# Side-chain swaps in a minibinder for a Lineus longissimus retinoic acid-binding protein

The target was cellular retinoic acid-binding protein 2-like isoform X2 from Lineus longissimus, or possibly one domain of it.

Target sequence: MPVNLSGTWKPVSSENFEELGNKLGVSSIKISAAKGGEQAITQTGDNLEHVKVVTTAAVVFKKTSEYTVGVPFEDKDPADNVWKCNASWEGDSLVVNAECEKKNFKQVITRKMEGAEMVMTYELTAPDGNLKCTRRFQKKD

Starting binder, 82 residues: SDEKRMAAAFLATLSPERRAKMERLAERIKRYIERGDVRKLRKAVAKLSKDEFNAVIAILVDKGDDDSAKAVLDVYNPLRYQ

Modelled complex:
Amino acid sequence: MPVNLSGTWKPVSSENFEELGNKLGVSSIKISAAKGGEQAITQTGDNLEHVKVVTTAAVVFKKTSEYTVGVPFEDKDPADNVWKCNASWEGDSLVVNAECEKKNFKQVITRKMEGAEMVMTYELTAPDGNLKCTRRFQKKD
Amino acid sequence: SDEKRMAAAFLATLSPERRAKMERLAERIKRYIERGDVRKLRKAVAKLSKDEFNAVIAILVDKGDDDSAKAVLDVYNPLRYQ
């Protein structure tokens, strides 16, 4: 069932975000900037299936992801790893299943509402160990 | 790098007077970092407006001083969002 996450979201907590960034090969400055990054989410289409996520932080970081739920897409992370992705509605969550063939990584990225917070989780499966990152966001007025 | 390119683009939008003022602010903040004066660093960063914070980060990144930029980012973000 579609979930509406449209809005501008500011981070209020993060667990294991630096660890995730390091695992993916993201530079220290990008990790620090992205940790404070606001996410602007725009969902359009009759079933909210067209999703655009723009993360911006300090005028030195911007990342855009754009996709349609149910339509395979490619995306790059801040370390320029290439991910083959597919998004789906799973219960009350927007879920992206992603694979980075080059590093043999798999990742499940989930966004859902918990009260007034958007909760985002990253579940990374890697050959040398797995990692879970949890981030919470509040809608910006 | 992407960060340097974006920093240069942002700094190009500033007047010469504004850029010079922000460079002096960034240099003052960098001296606290170099001296290990964490208390003064936190105090100085807490007083930054959003525009000043952006300018300081852009200056440090444009100069290739990622370590100083990271130190400012780490102080700014916990004070404002967590």
């Amino acid at each position: 069932m579609p979930v509406n996450l449209s809005g501008t979201w500011k981070p209020v907590s993060s667990e294991n975000f630096e660890e995730l960034g390091n695992k993916l090969g993201v530079s220290s400055i990008k990790i620090s900037a992205a940790k404070g990054g606001e996410q602007a989410i725009t969902q359009t289409g009759d079933n909210l299936e067209h999703v655009k996520v723009v993360t911006t932080a300090a005028v030195v970081f911007k990342k855009t992801s754009e996709y349609t739920v149910g339509v395979p897409f490619e995306d790059k992370d801040p370390a320029d790893n290439v991910w083959k992705c597919n998004a789906s509605w799973e219960g009350d969550s927007l879920v992206v299943n992603a694979e980075c063939e080059k590093k043999n990584f798999k990742q499940v990225i989930t966004r859902k509402m918990e009260g007034a917070e958007m909760v985002m989780t990253y579940e990374l499966t890697a050959p040398d160990g797995n990692l879970k990152c949890t981030r919470r966001f509040q809608k910006k007025d | 790098s992407d960060e340097k390119r974006m920093a240069a683009a942002f700094l190009a939008t500033l007047s010469p007077e504004r850029r010079a003022k922000m460079e002096r602010l960034a240099e003052r903040i960098k001296r606290y970092i170099e001296r290990g004066d964490v208390r003064k660093l936190r105090k100085a960063v807490a007083k930054l407006s959003k525009d000043e914070f952006n300018a300081v980060i852009a200056i440090l990144v444009d100069k290739g001083d990622d370590d100083s930029a990271k130190a400012v980012l780490d102080v700014y973000n916990p004070l404002r969002y967590q």

The site included the target's Ser28 to Gly36 helix, a hydrophobic stretch of loop and strand from Ala58 to Phe61, and the strand around Pro11. Binder helices 1 and 4 initially covered the hydrophobic stretch, while helix 5 lay along the target helix.

All structures and outcomes here are model predictions, untested by experiment. Every swap was in the binder, and each design was built from and compared with the best so far, the incumbent.

## 1. Phe10 to Ser and Ile57 to Met

This pair gave a predicted loss. In helix 1, Ser10 still touched target Val59, though with far less nonpolar surface than Phe. In helix 4, Ile57 had rested against target Ala58 and Val60, whereas Met only grazed Val60. Either swap could have weakened the hydrophobic cover.

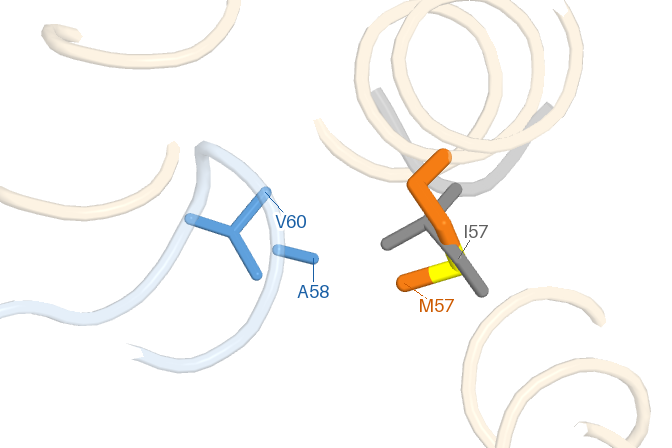
Ile57 to Met beside target Ala58 and Val60, with the old side chain gray, the new one orange and target residues blue. Only one of the repeated predictions is pictured each time, with dashes for its possible hydrogen bonds; only those that persist from model to model count as bonds in the text.

## 2. Tyr81 to Phe

Predicted affinity increased, and this design became the incumbent. Neither ring held a steady target contact from the C-terminal loop, so the benefit of removing the hydroxyl was probably indirect. Binder Pro78 gained a backbone hydrogen bond to target Lys10 and contact with Pro11, while binder Lys70 lost its hydrogen bond to target Ser32.

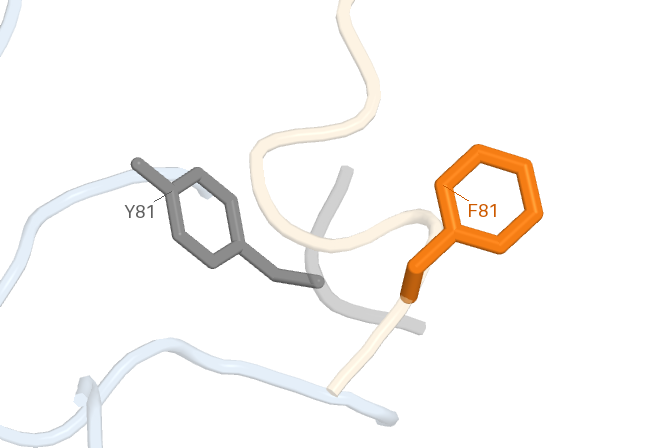
Tyr81 to Phe, with the old binder overlaid on the new pose and no target residue close enough to draw.

## 3. Phe53 to His and Asp74 to Trp

The design scored far below the incumbent. Phe53 in helix 4 had leaned on target Ala58, which the more polar His hardly reached. In helix 5, Trp74 gave up Asp's hydrogen bond to target Ser32 and found no lasting replacement. Binder Pro78 also lost its new contacts.

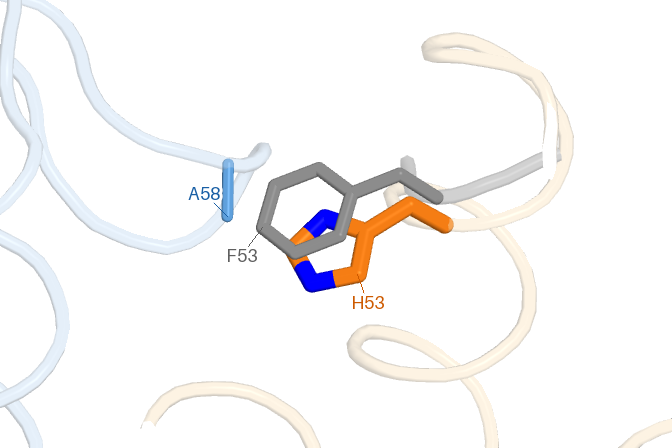
Phe53 to His beside target Ala58.

## 4. Phe10 to Leu and Leu79 to Pro

The result was a predicted loss. Leu10 stayed against target Val59, but Pro79 in helix 5 lacked the contacts Leu had made with target Lys10 and Val12. The binder shifted, and its Ile57 slid from target Ala58 and Val60 to Val59. The two swaps' contributions could not be separated here.

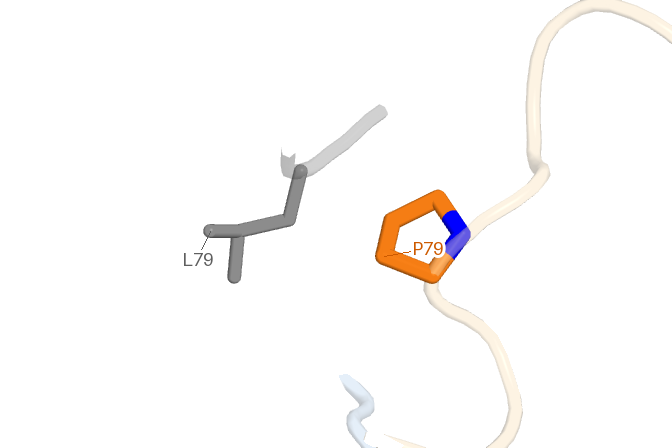
Leu79 to Pro, with the old binder superimposed on the new pose and no target residue within drawing range.

## 5. Lys50 to Pro

Predicted affinity was essentially unchanged, so the incumbent stayed. Lys50 in helix 4 had sat near the like charge of target Lys140, while Pro made no steady contact. Any repulsion may have been minor, or its relief offset by proline's cost to the helix.

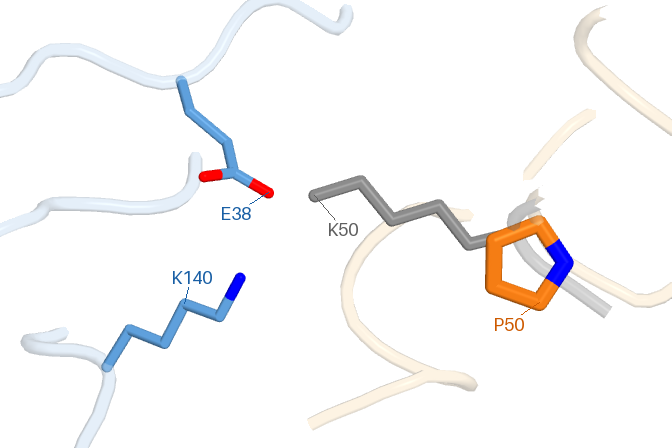
Lys50 to Pro near target Glu38 and Lys140.

## 6. Lys40 to Arg

This design scored about level with the incumbent and was not kept. Neither side chain engaged the target from helix 3, and the swap preserved the positive charge, so little effect was to be expected.

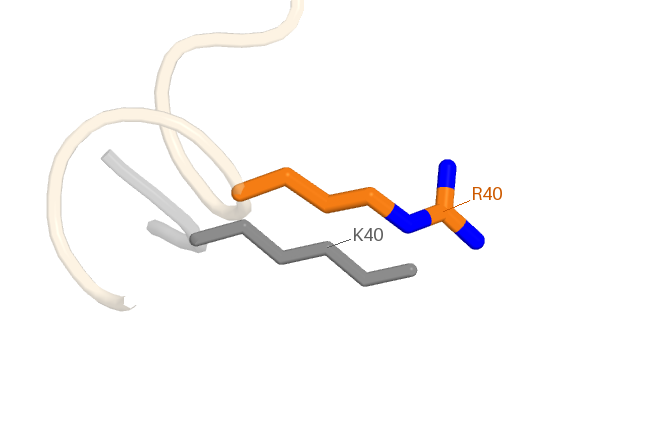
Lys40 to Arg, with no target residue near enough to show.

## 7. Ala58 to Leu and Leu73 to Phe

Predicted affinity decreased. Binder Ala58 in helix 4 had just brushed target Val59, whereas Leu pressed against Val59 and Val60. In helix 5, Phe73 kept Leu's contacts with target Ser32 and Ala33 and added Ile29 and Phe61. However, the pose moved, separating binder Phe53 from target Ala58, and binder Ile57 and Val61 from target Val60. The extra bulk seemed to displace existing packing.

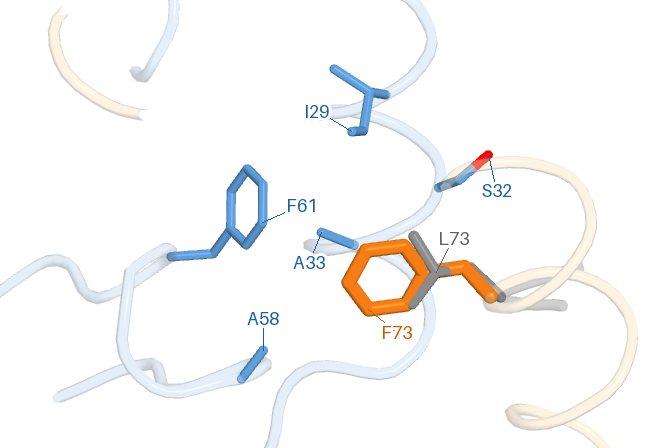
Leu73 to Phe among target Ile29, Ser32, Ala33, Ala58 and Phe61.

## 8. Ala7 to Met and Phe53 to Val

A large predicted loss followed. Met7 in helix 1 settled on target Val59, which Ala had only skimmed, but the short Val53 no longer reached target Ala58. The binder repositioned, and its Phe10 and Ile57 lost target Val59 and Ala58, respectively. Crowding at 7, a gap at 53, or both could explain this.

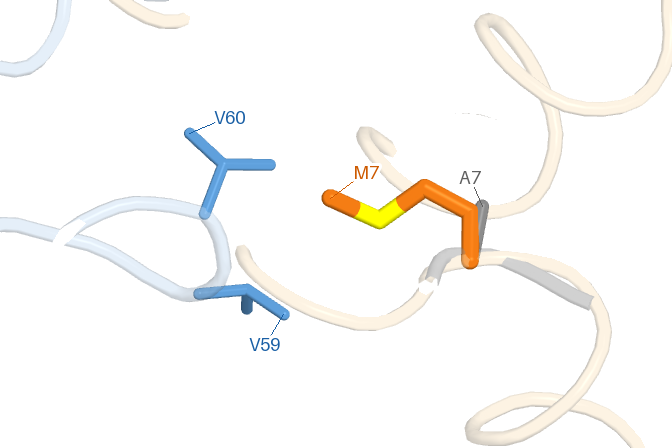
Ala7 to Met beside target Val59 and Val60, with the old binder overlaid on the new pose.

## 9. Lys70 to Leu

This swap scored below the incumbent. Lys70 in helix 5 had lain against target Ser28, and Leu touched both Ser28 and Ile29. Binder Glu3 lost its salt bridge to target Lys30, though binder Asp2 formed one instead. These contacts did not clearly explain the result, but a flexible, charged side chain may suit this partly polar spot better.

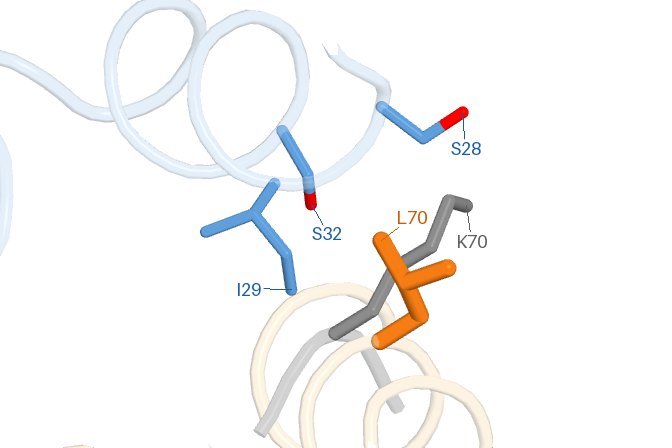
Lys70 to Leu near target Ser28, Ile29 and Ser32.

## 10. Leu73 to Met

The model predicted a loss. Met retained Leu's contacts with target Ser32 and Ala33 and also reached Ile29. Further along helix 5, however, Asp74 lost its hydrogen bond to target Ser32, and Pro78 left target Lys10 and Pro11. The compact Leu probably seated this helix better.

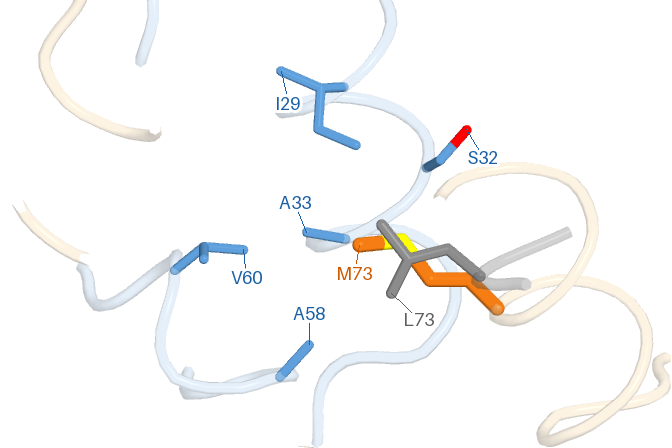
Leu73 to Met among target Ile29, Ser32, Ala33, Ala58 and Val60.

## 11. Asp74 to Pro

Predicted affinity decreased sharply. Pro could not replace Asp's hydrogen bond to target Ser32 and, lacking a backbone NH, may also have distorted helix 5. New contacts from binder Lys70 to target Ser28 and Ile29 did not compensate.

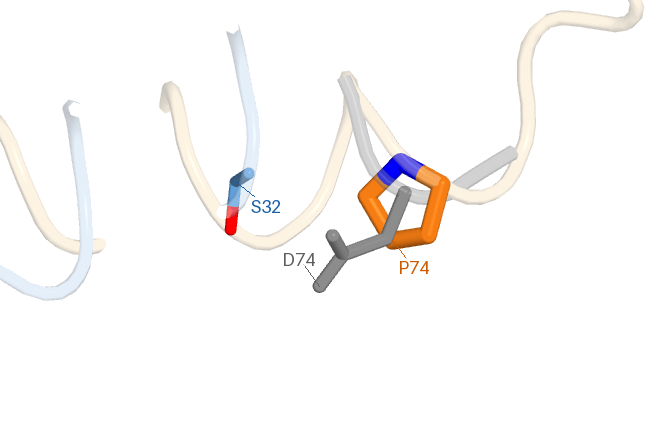
Asp74 to Pro beside target Ser32.

## 12. Phe10 to Leu

On its own, this swap scored below the incumbent. Leu touched target Val59 as Phe had, but binder Ile57 lost target Ala58. The larger ring may have helped support neighboring packing, which would also fit the losses in designs 1 and 4.

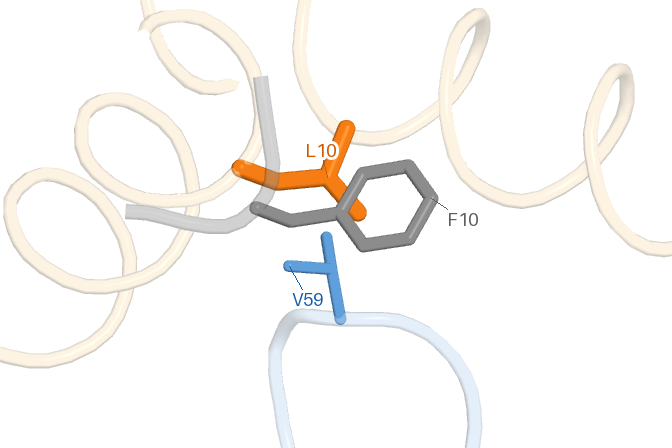
Phe10 to Leu beside target Val59.

## 13. Asp2 to Glu and Pro78 to Phe

The pair brought a predicted gain and became the incumbent, retaining Phe81. Position 2 in helix 1 had no steady target contact before or after. Phe78 made none either, giving up Pro's contacts with target Lys10, Pro11 and Gly36. Instead, binder Asn77 hydrogen-bonded to the backbone of target Ser32, and binder Phe81 settled onto target Pro11 and Val12. Removing proline may have let the end of helix 5 rearrange, but neither swap was tested alone.

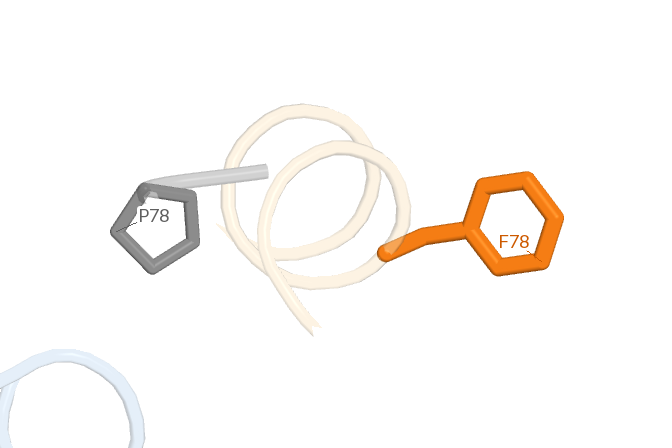
Pro78 to Phe, with the old binder superimposed on the new pose and no target residue close enough to appear.

## 14. Lys50 to Arg

There was no appreciable predicted change, and Lys stayed. Arg formed a salt bridge with target Glu38 but remained near target Lys140. Together with design 5, this suggested that position 50 contributed little overall.

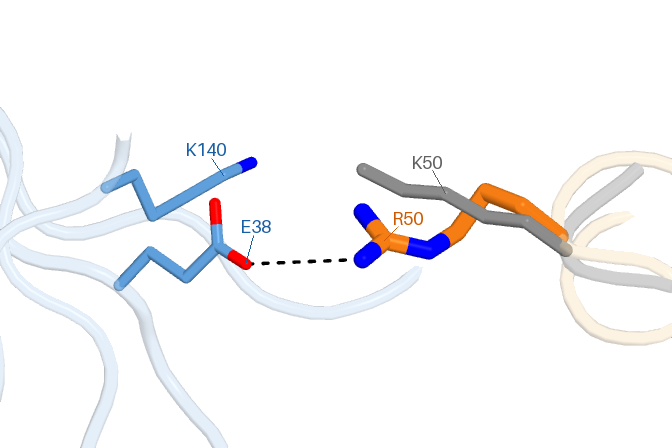
Lys50 to Arg near target Glu38 and Lys140.

## 15. Ile57 to Gln

This design scored well below the incumbent. Gln kept Ile's contact with target Ala58 but lost Val60. A polar amide was probably a poor substitute for a branched hydrocarbon against this nonpolar patch.

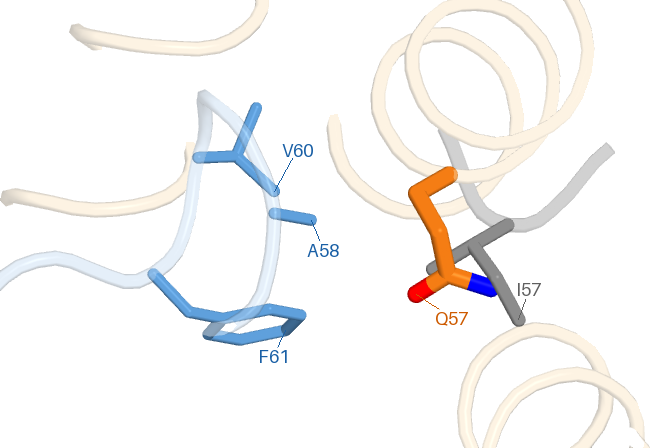
Ile57 to Gln beside target Ala58, Val60 and Phe61.

## 16. Phe53 to Asp and Ala69 to Ile

The predicted loss was large. Ile69 in helix 5 made fuller contact with target Ile29 than Ala had, but the small, charged Asp53 lost Phe's contact with target Ala58. All three designs replacing Phe53 lost heavily, which implicated the ring, although each carried a second swap.

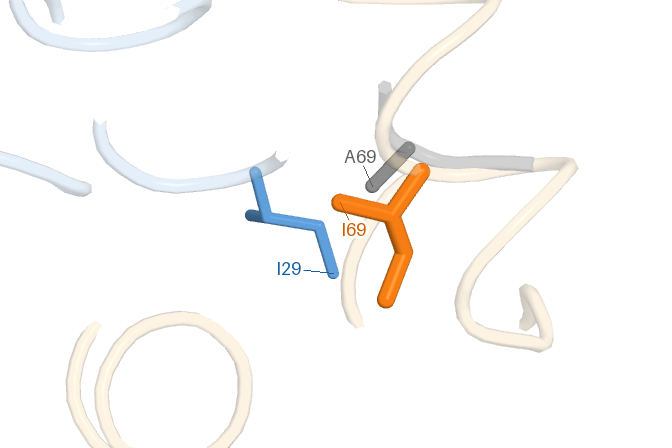
Ala69 to Ile beside target Ile29.

## 17. The final binder and what the predictions favor

Design 13 was the best overall, carrying Asp2 to Glu, Pro78 to Phe and Tyr81 to Phe. It scored far above the start, with a confidently predicted interface.

Final binder: SEEKRMAAAFLATLSPERRAKMERLAERIKRYIERGDVRKLRKAVAKLSKDEFNAVIAILVDKGDDDSAKAVLDVYNFLRFQ

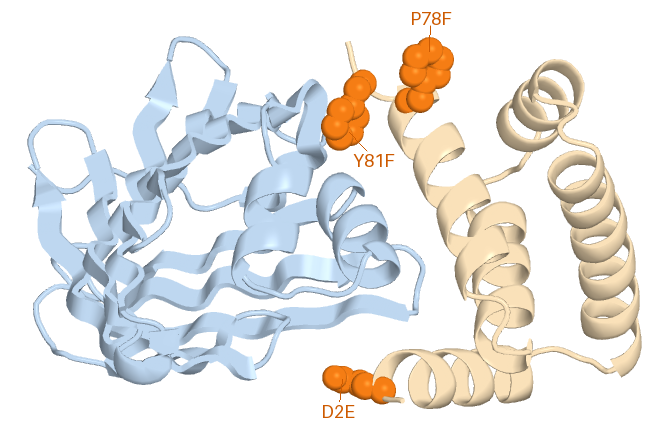
The final complex, with the target pale blue, the binder pale orange and side chains that differ from the start as orange spheres.

The predictions favor a closely fitted hydrophobic cover for target Ala58 to Phe61. It came from binder Met6, Phe10, Ile57, Val61 and Phe53, with the clearest evidence for an aromatic ring at 10 and a branched nonpolar side chain at 57.

Along the target helix, they favor Lys at binder position 70, a compact Leu at 73 and a hydrogen-bonding Asp at 74 facing target Ser32. Binder Phe81 covered target Pro11 to Ser13 and Lys35. Salt bridges from binder Glu3 to target Lys30 and binder Arg80 to target Glu38 completed the modelled interface, though neither binder position was varied.

The predictions argue against smaller or polar residues in the hydrophobic cover, proline at 74, and bulk added merely to reach more target residues, since new contacts often came at the expense of existing ones.